Editing a nanobody against janus-B

The target is sex-regulated protein janus-B from Drosophila melanogaster: MKMFKSLRLLPHIVSPFQKCYSTDLISLVGVPRVKITKGQNRYLLVNIHTHGFTKYGRVIVRGADVDNHLAVFDSILEELEPEGICAKILGGGRILNEAENKKIKIYGTSRTFGGADHTRTRNILQAWTTYKDFKITVKQ

The starting nanobody, numbered sequentially rather than by an antibody scheme: EVQLVESGGGLVQPGRSLTLSCAASGFIFEPSAMGWYRQAPGKQRELVAAISNEISVYADSVKGRFTISRDNAKNSIYLQMNSLRPEDTALYYCAAKLPGERPIYWGQGTQVTVSS

Predicted complex (target, then binder):
Amino acid sequence: MKMFKSLRLLPHIVSPFQKCYSTDLISLVGVPRVKITKGQNRYLLVNIHTHGFTKYGRVIVRGADVDNHLAVFDSILEELEPEGICAKILGGGRILNEAENKKIKIYGTSRTFGGADHTRTRNILQAWTTYKDFKITVKQ
Amino acid sequence: EVQLVESGGGLVQPGRSLTLSCAASGFIFEPSAMGWYRQAPGKQRELVAAISNEISVYADSVKGRFTISRDNAKNSIYLQMNSLRPEDTALYYCAAKLPGERPIYWGQGTQVTVSS
């Protein structure tokens, strides 16, 4: 059962096409590609798209200093469901963001969501302005 | 107060070009997603193009012909429309999506008419 559901938000009401309007695409474009915290993160790699329109999908990184990957997932739903944006979890892991040393380590897996492609995560972070000059390593 | 003011519409012949402009005010421009939508009579409003600081996307019907751009210093976006066709005839709206806010903000629109 989805957390934070209401009858107006239940995804089984209609097909995905009926919940996605063309006007939602600007909202998809506006979602920041990277949100992580300083220090230790549990993270999820997420494909986002407008409901029923996967052609314009984007892959984003979401991390937080939380006790489990479900808490990261819940925050993603809170961010995206009001915007009419669908999320598919591509897996998870951990990010150690040593911001003071300009180093990031990506590793581990999520018991709940499986392992993410950490190389993909590295490439996304390396392209992000904040982490452009960081040394980003992956441990499988 | 969020304001979006479109300009640059007009009547043009098929195959010609137009540039639309949208000047924005009343919000922090740089982190916002911006876009162009259009609505022909009797049809639903549809996305033409959208742009953030990271990416731009286009409707299939305009890809290769239209280019969206943004100038953060002028709080503006532009739509360069090349190789215009009669089916591009519509009222063109500037749109803004501010971070952390639910509504999409709309301008009043500028008319583009492509006819012989």
């Amino acid at each position: 059962m989805k957390m934070f559901k209401s009858l107006r938000l239940l995804p089984h009401i209609v097909s995905p096409f009926q919940k996605c309007y063309s006007t939602d695409l600007i909202s998809l474009v506006g979602v920041p590609r990277v949100k992580i915290t300083k220090g230790q993160n549990r993270y999820l790699l997420v494909n986002i798209h407008t409901h029923g329109f996967t052609k314009y999908g984007r892959v984003i990184v979401r991390g937080a200093d939380v006790d489990n990957h479900l808490a990261v997932f819940d925050s993603i739903l809170e961010e995206l469901e009001p915007e009419g944006i669908c999320a598919k979890i591509l897996g998870g892991g951990r990010i150690l963001n040593e911001a003071e040393n300009k180093k990031i380590k990506i590793y581990g897996t999520s018991r709940t969501f499986g392992g993410a492609d950490h190389t993909r995560t590295r490439n996304i972070l390396q392209a992000w302005t904040t982490y452009k000059d960081f040394k980003i390593t992956v441990k499988q | 107060e969020v304001q979006l003011v479109e300009s640059g519409g007009g009547l043009v012949q098929p195959g010609r070009s137009l540039t639309l402009s949208c000047a924005a005010s009343g919000f922090i421009f740089e982190p916002s997603a911006m876009g162009w939508y259009r609505q022909a009579p009797g049809k639903q409003r549809e996305l033409v193009a959208a742009i953030s600081n990271e990416i731009s996307v286009y409707a299939d019907s305009v890809k290769g012909r239209f280019t969206i751009s943004r100038d953060n210093a002028k709080n503006s976006i532009y739509l360069q429309m090349n190789s215009l066709r009669p089916e591009d005839t519509a009222l063109y709206y500037c749109a803004a999506k501010l971070p952390g806010e639910r509504p999409i903000y709309w301008g009043q629109g500028t008319q583009v008419t492509v006819s012989s």

Every structure and every change in binding described here is a prediction, not a measurement.

1. Q: What does S52L+A59M+E101K do? In the binder's CDR2, S52 rests against target V29 and A59 grazes target Y56, while E101 in CDR3 just reaches target E83. A: Predicted affinity is far lower than for the starting design, and the model cannot place the binder with confidence. The loss cannot be assigned to any one edit from this variant alone.

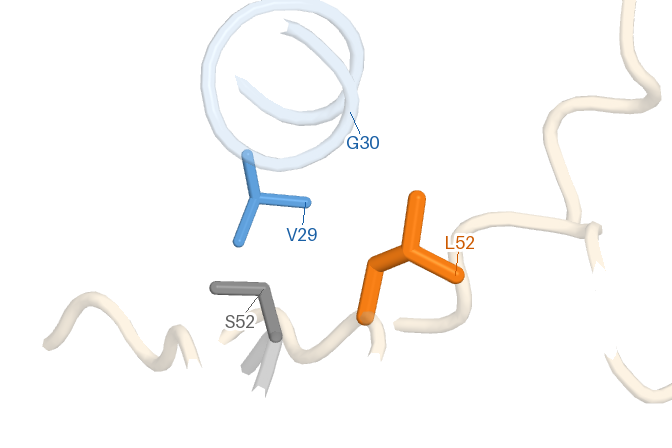
S52L near target V29 and G30, with the old side chain in gray, the new one in orange and target residues in blue. Here and below, any dashes link polar atoms that lie close in one sampled model; the text goes by what most predictions agree on, which may be fewer bonds.

2. Q: Binder A96, in CDR3, only brushes target I26. How does A96H fare? A: It scores below the starting design. H96 still hardly meets I26. Contacts appear elsewhere, but binder L47 leaves target L25, binder E54 loses its salt bridge to target R58, and binder Y58 loses its backbone hydrogen bond to target Y56. The ring may shift how the binder sits.

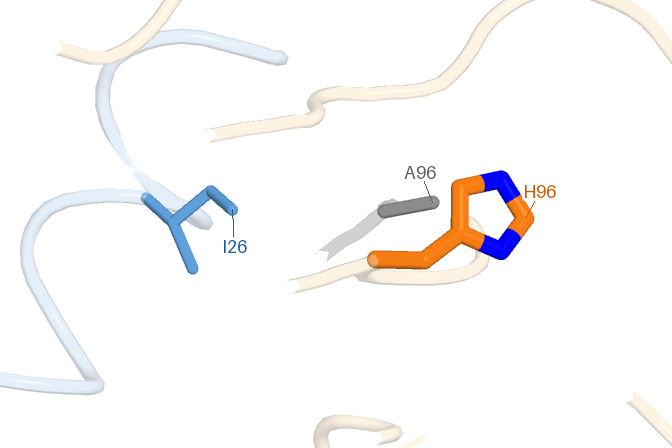
A96H beside target I26.

3. Q: What follows from S52M alone, at the CDR2 serine that lies against target V29? A: The variant is far less likely to bind, by the model, and has no reliable placement. Leucine and methionine here both accompany large losses, which suggests little room for a bigger side chain.

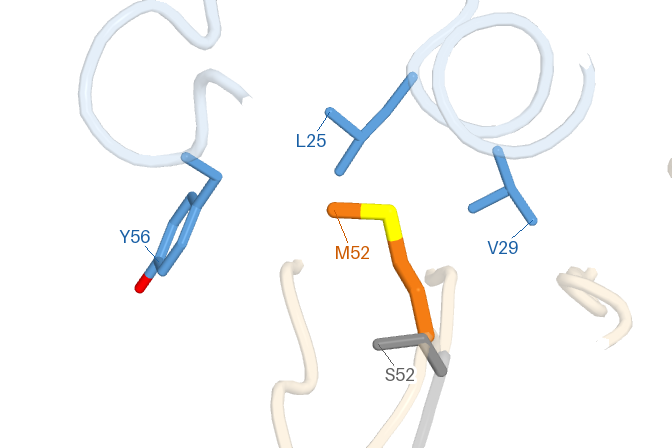
S52M with target L25, V29 and Y56, the old binder overlaid on the new pose.

4. Q: In CDR2, the backbone of binder Y58 hydrogen-bonds to target Y56, which binder A59 also grazes, and in CDR3, A96 brushes target I26. What comes of Y58M+A59W+A96V? A: Predicted affinity is about unchanged, so the starting design stays. M58 keeps the hydrogen bond, as a backbone contact can, and V96 remains at the fringe of I26. W59 reaches target L25 and F53, yet the combination brings no net gain.

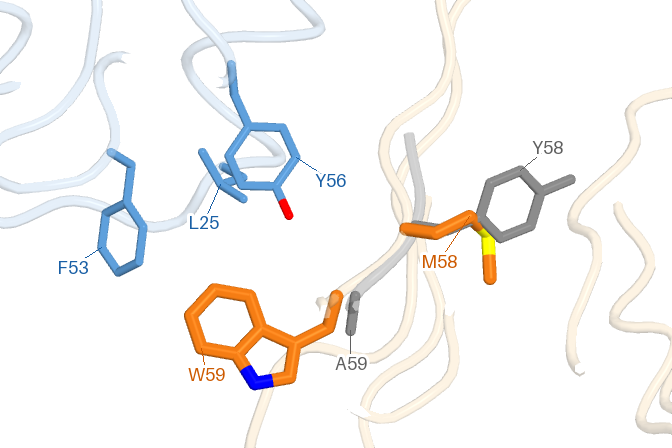
Y58M+A59W with target L25, F53 and Y56.

5. Q: How does I55Y+K97H+R102I compare? Binder I55 in CDR2 lies against target V29 and R58. In CDR3, K97 touches target I26 and S27 and forms a salt bridge with target E83, while R102 skims target P82. A: The edits are predicted to weaken binding. Y55 keeps the same partners, and I102 settles against target F4, P82, E83 and G84. However, H97 trades the salt bridge for a hydrogen bond, and binder Y58 loses its backbone bond. Losing the charge pair may matter, though no edit is isolated.

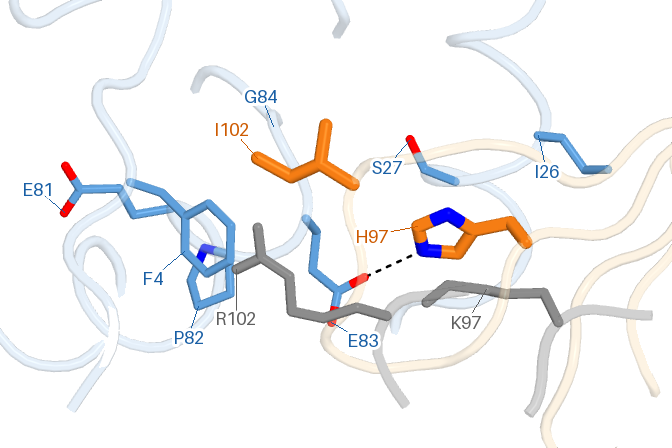
K97H+R102I with target F4, I26, S27, E81, P82, E83 and G84.

6. Q: Binder V57 in CDR2 sits among target L25, V29 and Y56. What does V57W change? A: It scores about level with the starting design and is not kept. Tryptophan touches the same residues. Binder A33 and G100 gain contacts, while binder E54 and Y58 lose their polar links, so gains and losses may cancel.

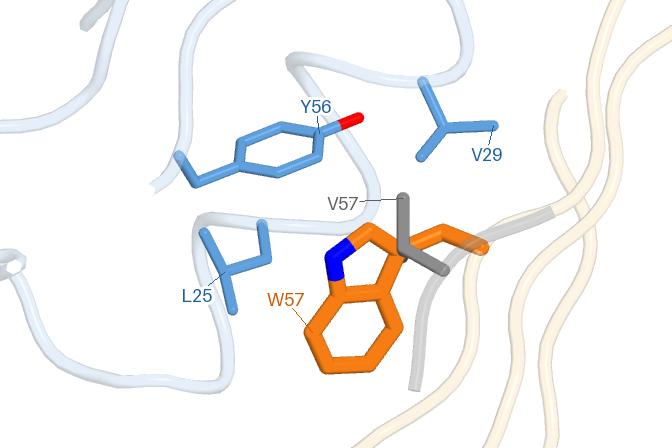
V57W with target L25, V29 and Y56.

7. Q: What happens with I55G, which removes the CDR2 side chain lying against target V29 and R58? A: Predicted affinity is lower. Glycine scarcely reaches V29, and the salt bridges to target R58 and K55 disappear, along with the backbone bond to target Y56. A substantial side chain here probably covers V29 and steadies the loop.

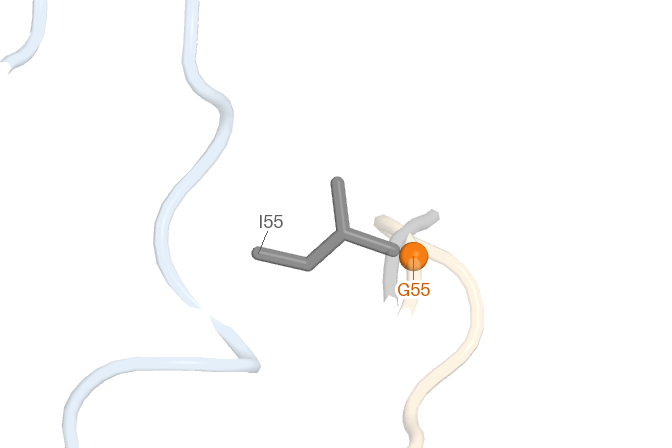
I55G, with the old binder overlaid on the new pose.

8. Q: Binder A59 in CDR2 makes only glancing contact with target Y56. How does A59M do by itself? A: It scores slightly above the starting design and becomes the best design so far. M59 reaches target F53, and flexible methionine against an aromatic ring plausibly buries a little more nonpolar surface. This edit is therefore an unlikely cause of the loss in variant 1.

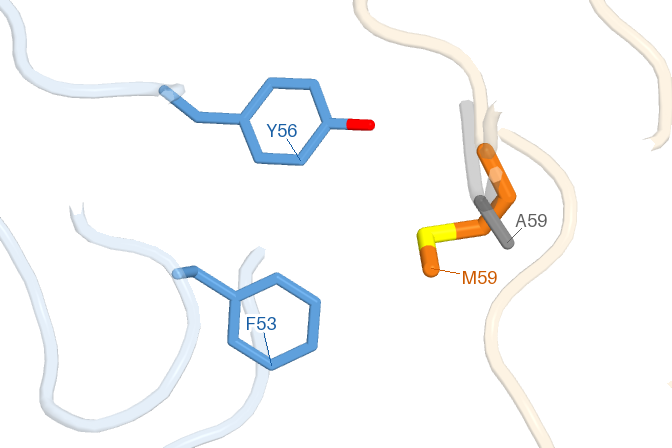
A59M with target F53 and Y56.

9. Q: With M59 in place, what does I55W+V57I+I104L do? Binder I55 touches target V29 and R58, binder V57 touches target L25 and V29, and I104 in CDR3 touches target I26. A: The set is predicted to strengthen binding, and all three edits are carried forward. W55 adds target L28, I57 and L104 keep their partners, and binder M59 gains target Y56, although binder E54 loses its salt bridge. Broader nonpolar coverage may explain the gain, but the credit belongs to the set.

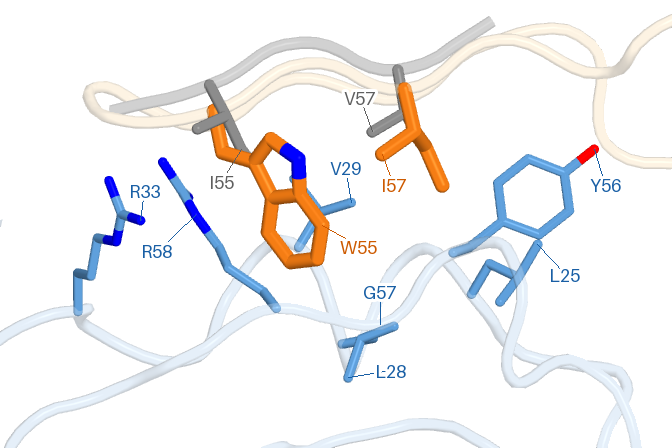
I55W+V57I with target L25, L28, V29, R33, Y56, G57 and R58.

10. Q: In CDR2, binder E54 leans on target W128 and binder W55 covers target L28, V29 and R58, while L104 in CDR3 meets target I26. What about E54D+W55F+L104I? A: Predicted affinity roughly matches the best design so far, which stays. D54 forms a salt bridge with target R58 and touches target R33, F55 loses L28, and I104 adds target D24. Opposing effects could be hidden in the tie.

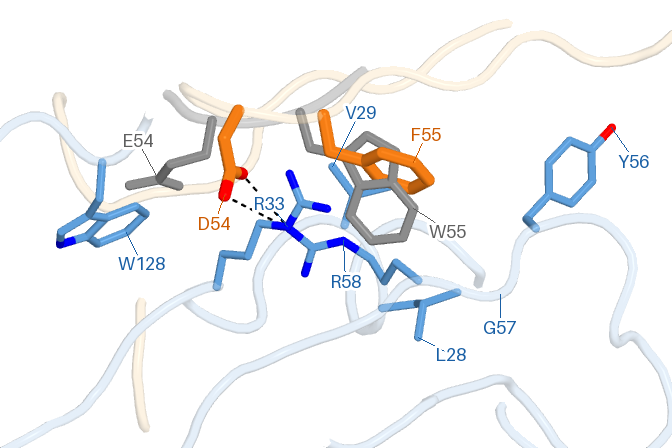
E54D+W55F with target L28, V29, R33, Y56, G57, R58 and W128.

11. Q: What does E54D do alone, shortening the acidic CDR2 side chain that touches target W128? A: Predicted affinity is higher, making this the best design so far. D54 keeps W128 and makes both a salt bridge and a backbone hydrogen bond with target R58, while binder W55 gains target Y56. The shorter acid seems to fit the arginine better. By inference, W55F, L104I or both offset this benefit in variant 10.

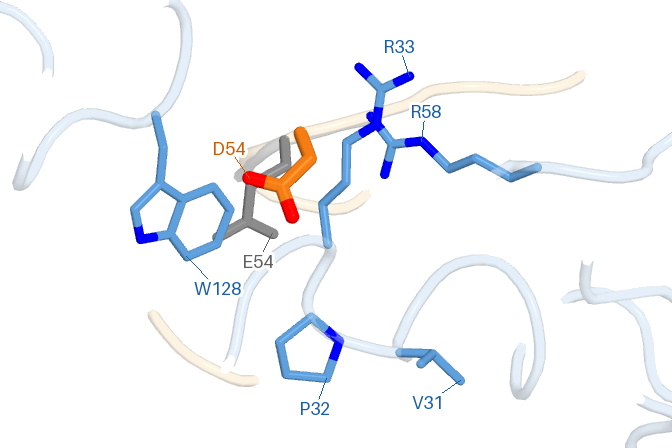
E54D with target V31, P32, R33, R58 and W128.

12. Q: Binder S52 in CDR2 now both touches target V29 and hydrogen-bonds to its backbone. How does S52Q fare? A: It scores below the best design so far. Q52 touches target V29 and G30 but lacks the hydrogen bond. Binder D54 also loses its backbone bond, and binder W55 and I57 leave target Y56. As with leucine and methionine, extra length probably displaces the loop.

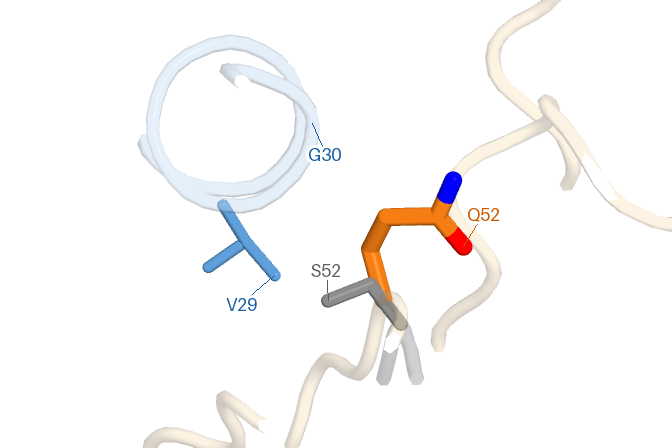
S52Q with target V29 and G30.

13. Q: What is the effect of A33I+D54I+R102L? Binder A33 in CDR1 lightly contacts target I26, V29 and G30, binder D54 engages target R58 and W128, and R102 in CDR3 hydrogen-bonds to the backbone of target P82. A: The edits are predicted to weaken binding greatly, and no dependable complex emerges. Nonpolar side chains cannot replace the salt bridge or a side-chain hydrogen bond, which is a plausible cause, but each edit's share is unknown.

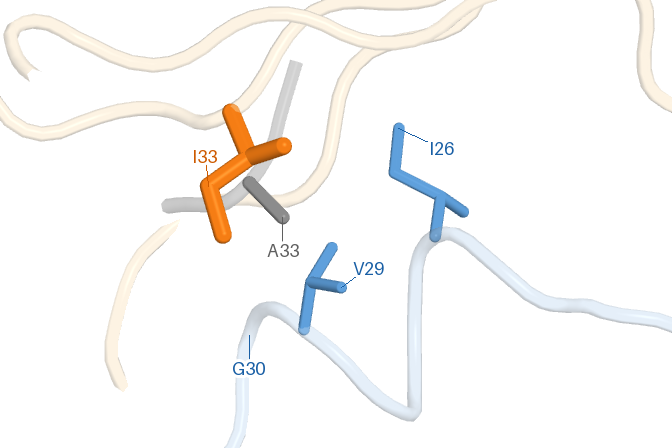
A33I with target I26, V29 and G30.

14. Q: Binder G35 in CDR1 just reaches target I26, binder D54 pairs with target R58, and binder W55 spans target L28, V29, Y56 and R58. What does G35I+D54I+W55F do? A: It scores far below the best design so far, with a placement too uncertain to interpret. Sharing D54I with variant 13 casts suspicion on losing the acid, although added bulk at binder position 35 could also contribute.

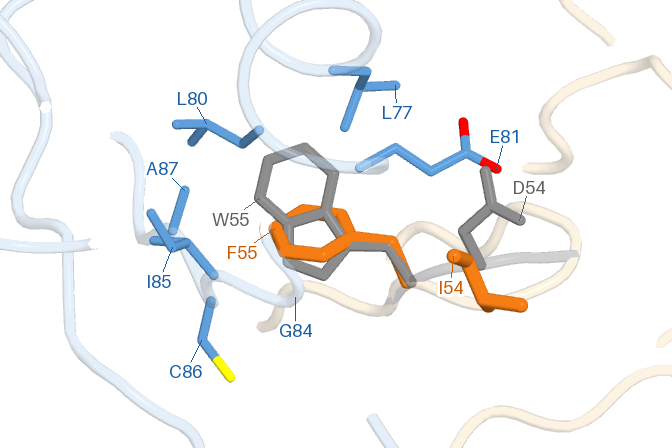
D54I+W55F with target L77, L80, E81, G84, I85, C86 and A87, the old binder overlaid on the new pose.

15. Q: Binder A50 in CDR2 sits against target I26 and V29. What comes of A50F? A: By the model, this variant is far less likely to bind, and no trustworthy pose is found. Alanine's methyl group already reaches both residues, so a phenyl ring probably has no room.

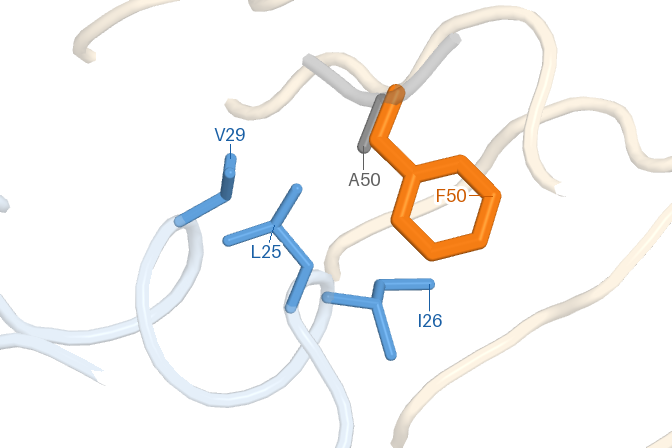
A50F with target L25, I26 and V29.

16. Q: What does A33T do in CDR1, where alanine only brushes target I26, V29 and G30? A: Predicted affinity is essentially the same, and the edit is not kept. T33 sits more closely against all three, and binder R102 gains a salt bridge with target D24. Binder W55, I57 and Y58 each lose a contact, which may balance the gains.

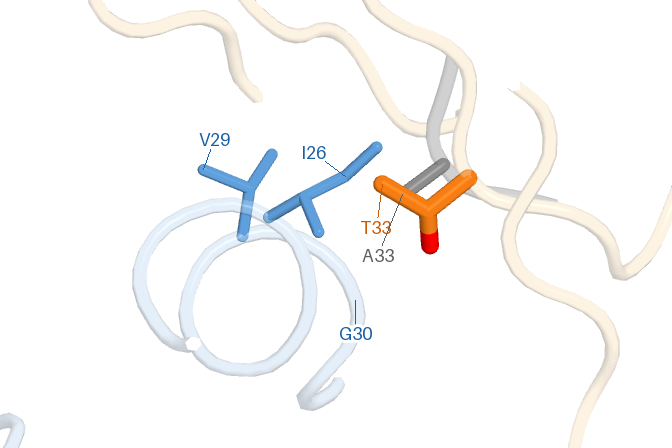
A33T with target I26, V29 and G30.

The best design overall is variant 11, which carries E54D+I55W+V57I+A59M+I104L. Its predicted affinity is far higher than that of the starting design, and its interface is modelled with moderate confidence.

Its sequence is: EVQLVESGGGLVQPGRSLTLSCAASGFIFEPSAMGWYRQAPGKQRELVAAISNDWSIYMDSVKGRFTISRDNAKNSIYLQMNSLRPEDTALYYCAAKLPGERPLYWGQGTQVTVSS

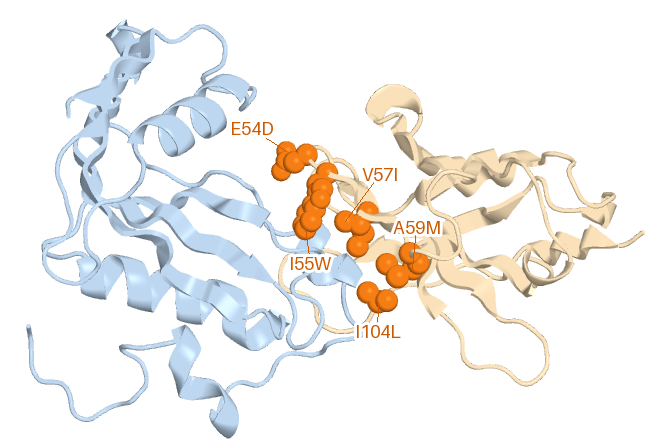
The final complex, with the target in pale blue, the binder in pale orange and side chains that differ from the start as orange spheres.

The predictions favor a binder whose CDR2 covers the nonpolar surface of target L25, L28, V29 and Y56. Binder W55, I57 and M59 do this. Methionine at 59 helps slightly by itself, whereas W55 and I57 are supported as a set with L104, which meets target I26. Binder position 57 also tolerates tryptophan.

Around that surface, the predictions favor matched charges, most clearly a short acid at binder position 54 facing target R58. The best design also retains binder D60 against target K55, binder K97 against target E83, and the backbone bond from binder position 58 to target Y56.

Close to target V29, they favor small side chains: alanine at binder position 50 and a hydrogen-bonding serine at 52. They disfavor bulk at either site, glycine at 55 and histidine at 96, and, on evidence from combined edits only, isoleucine at 54. Added contacts tend to bring no predicted gain when existing CDR2 contacts are lost in exchange.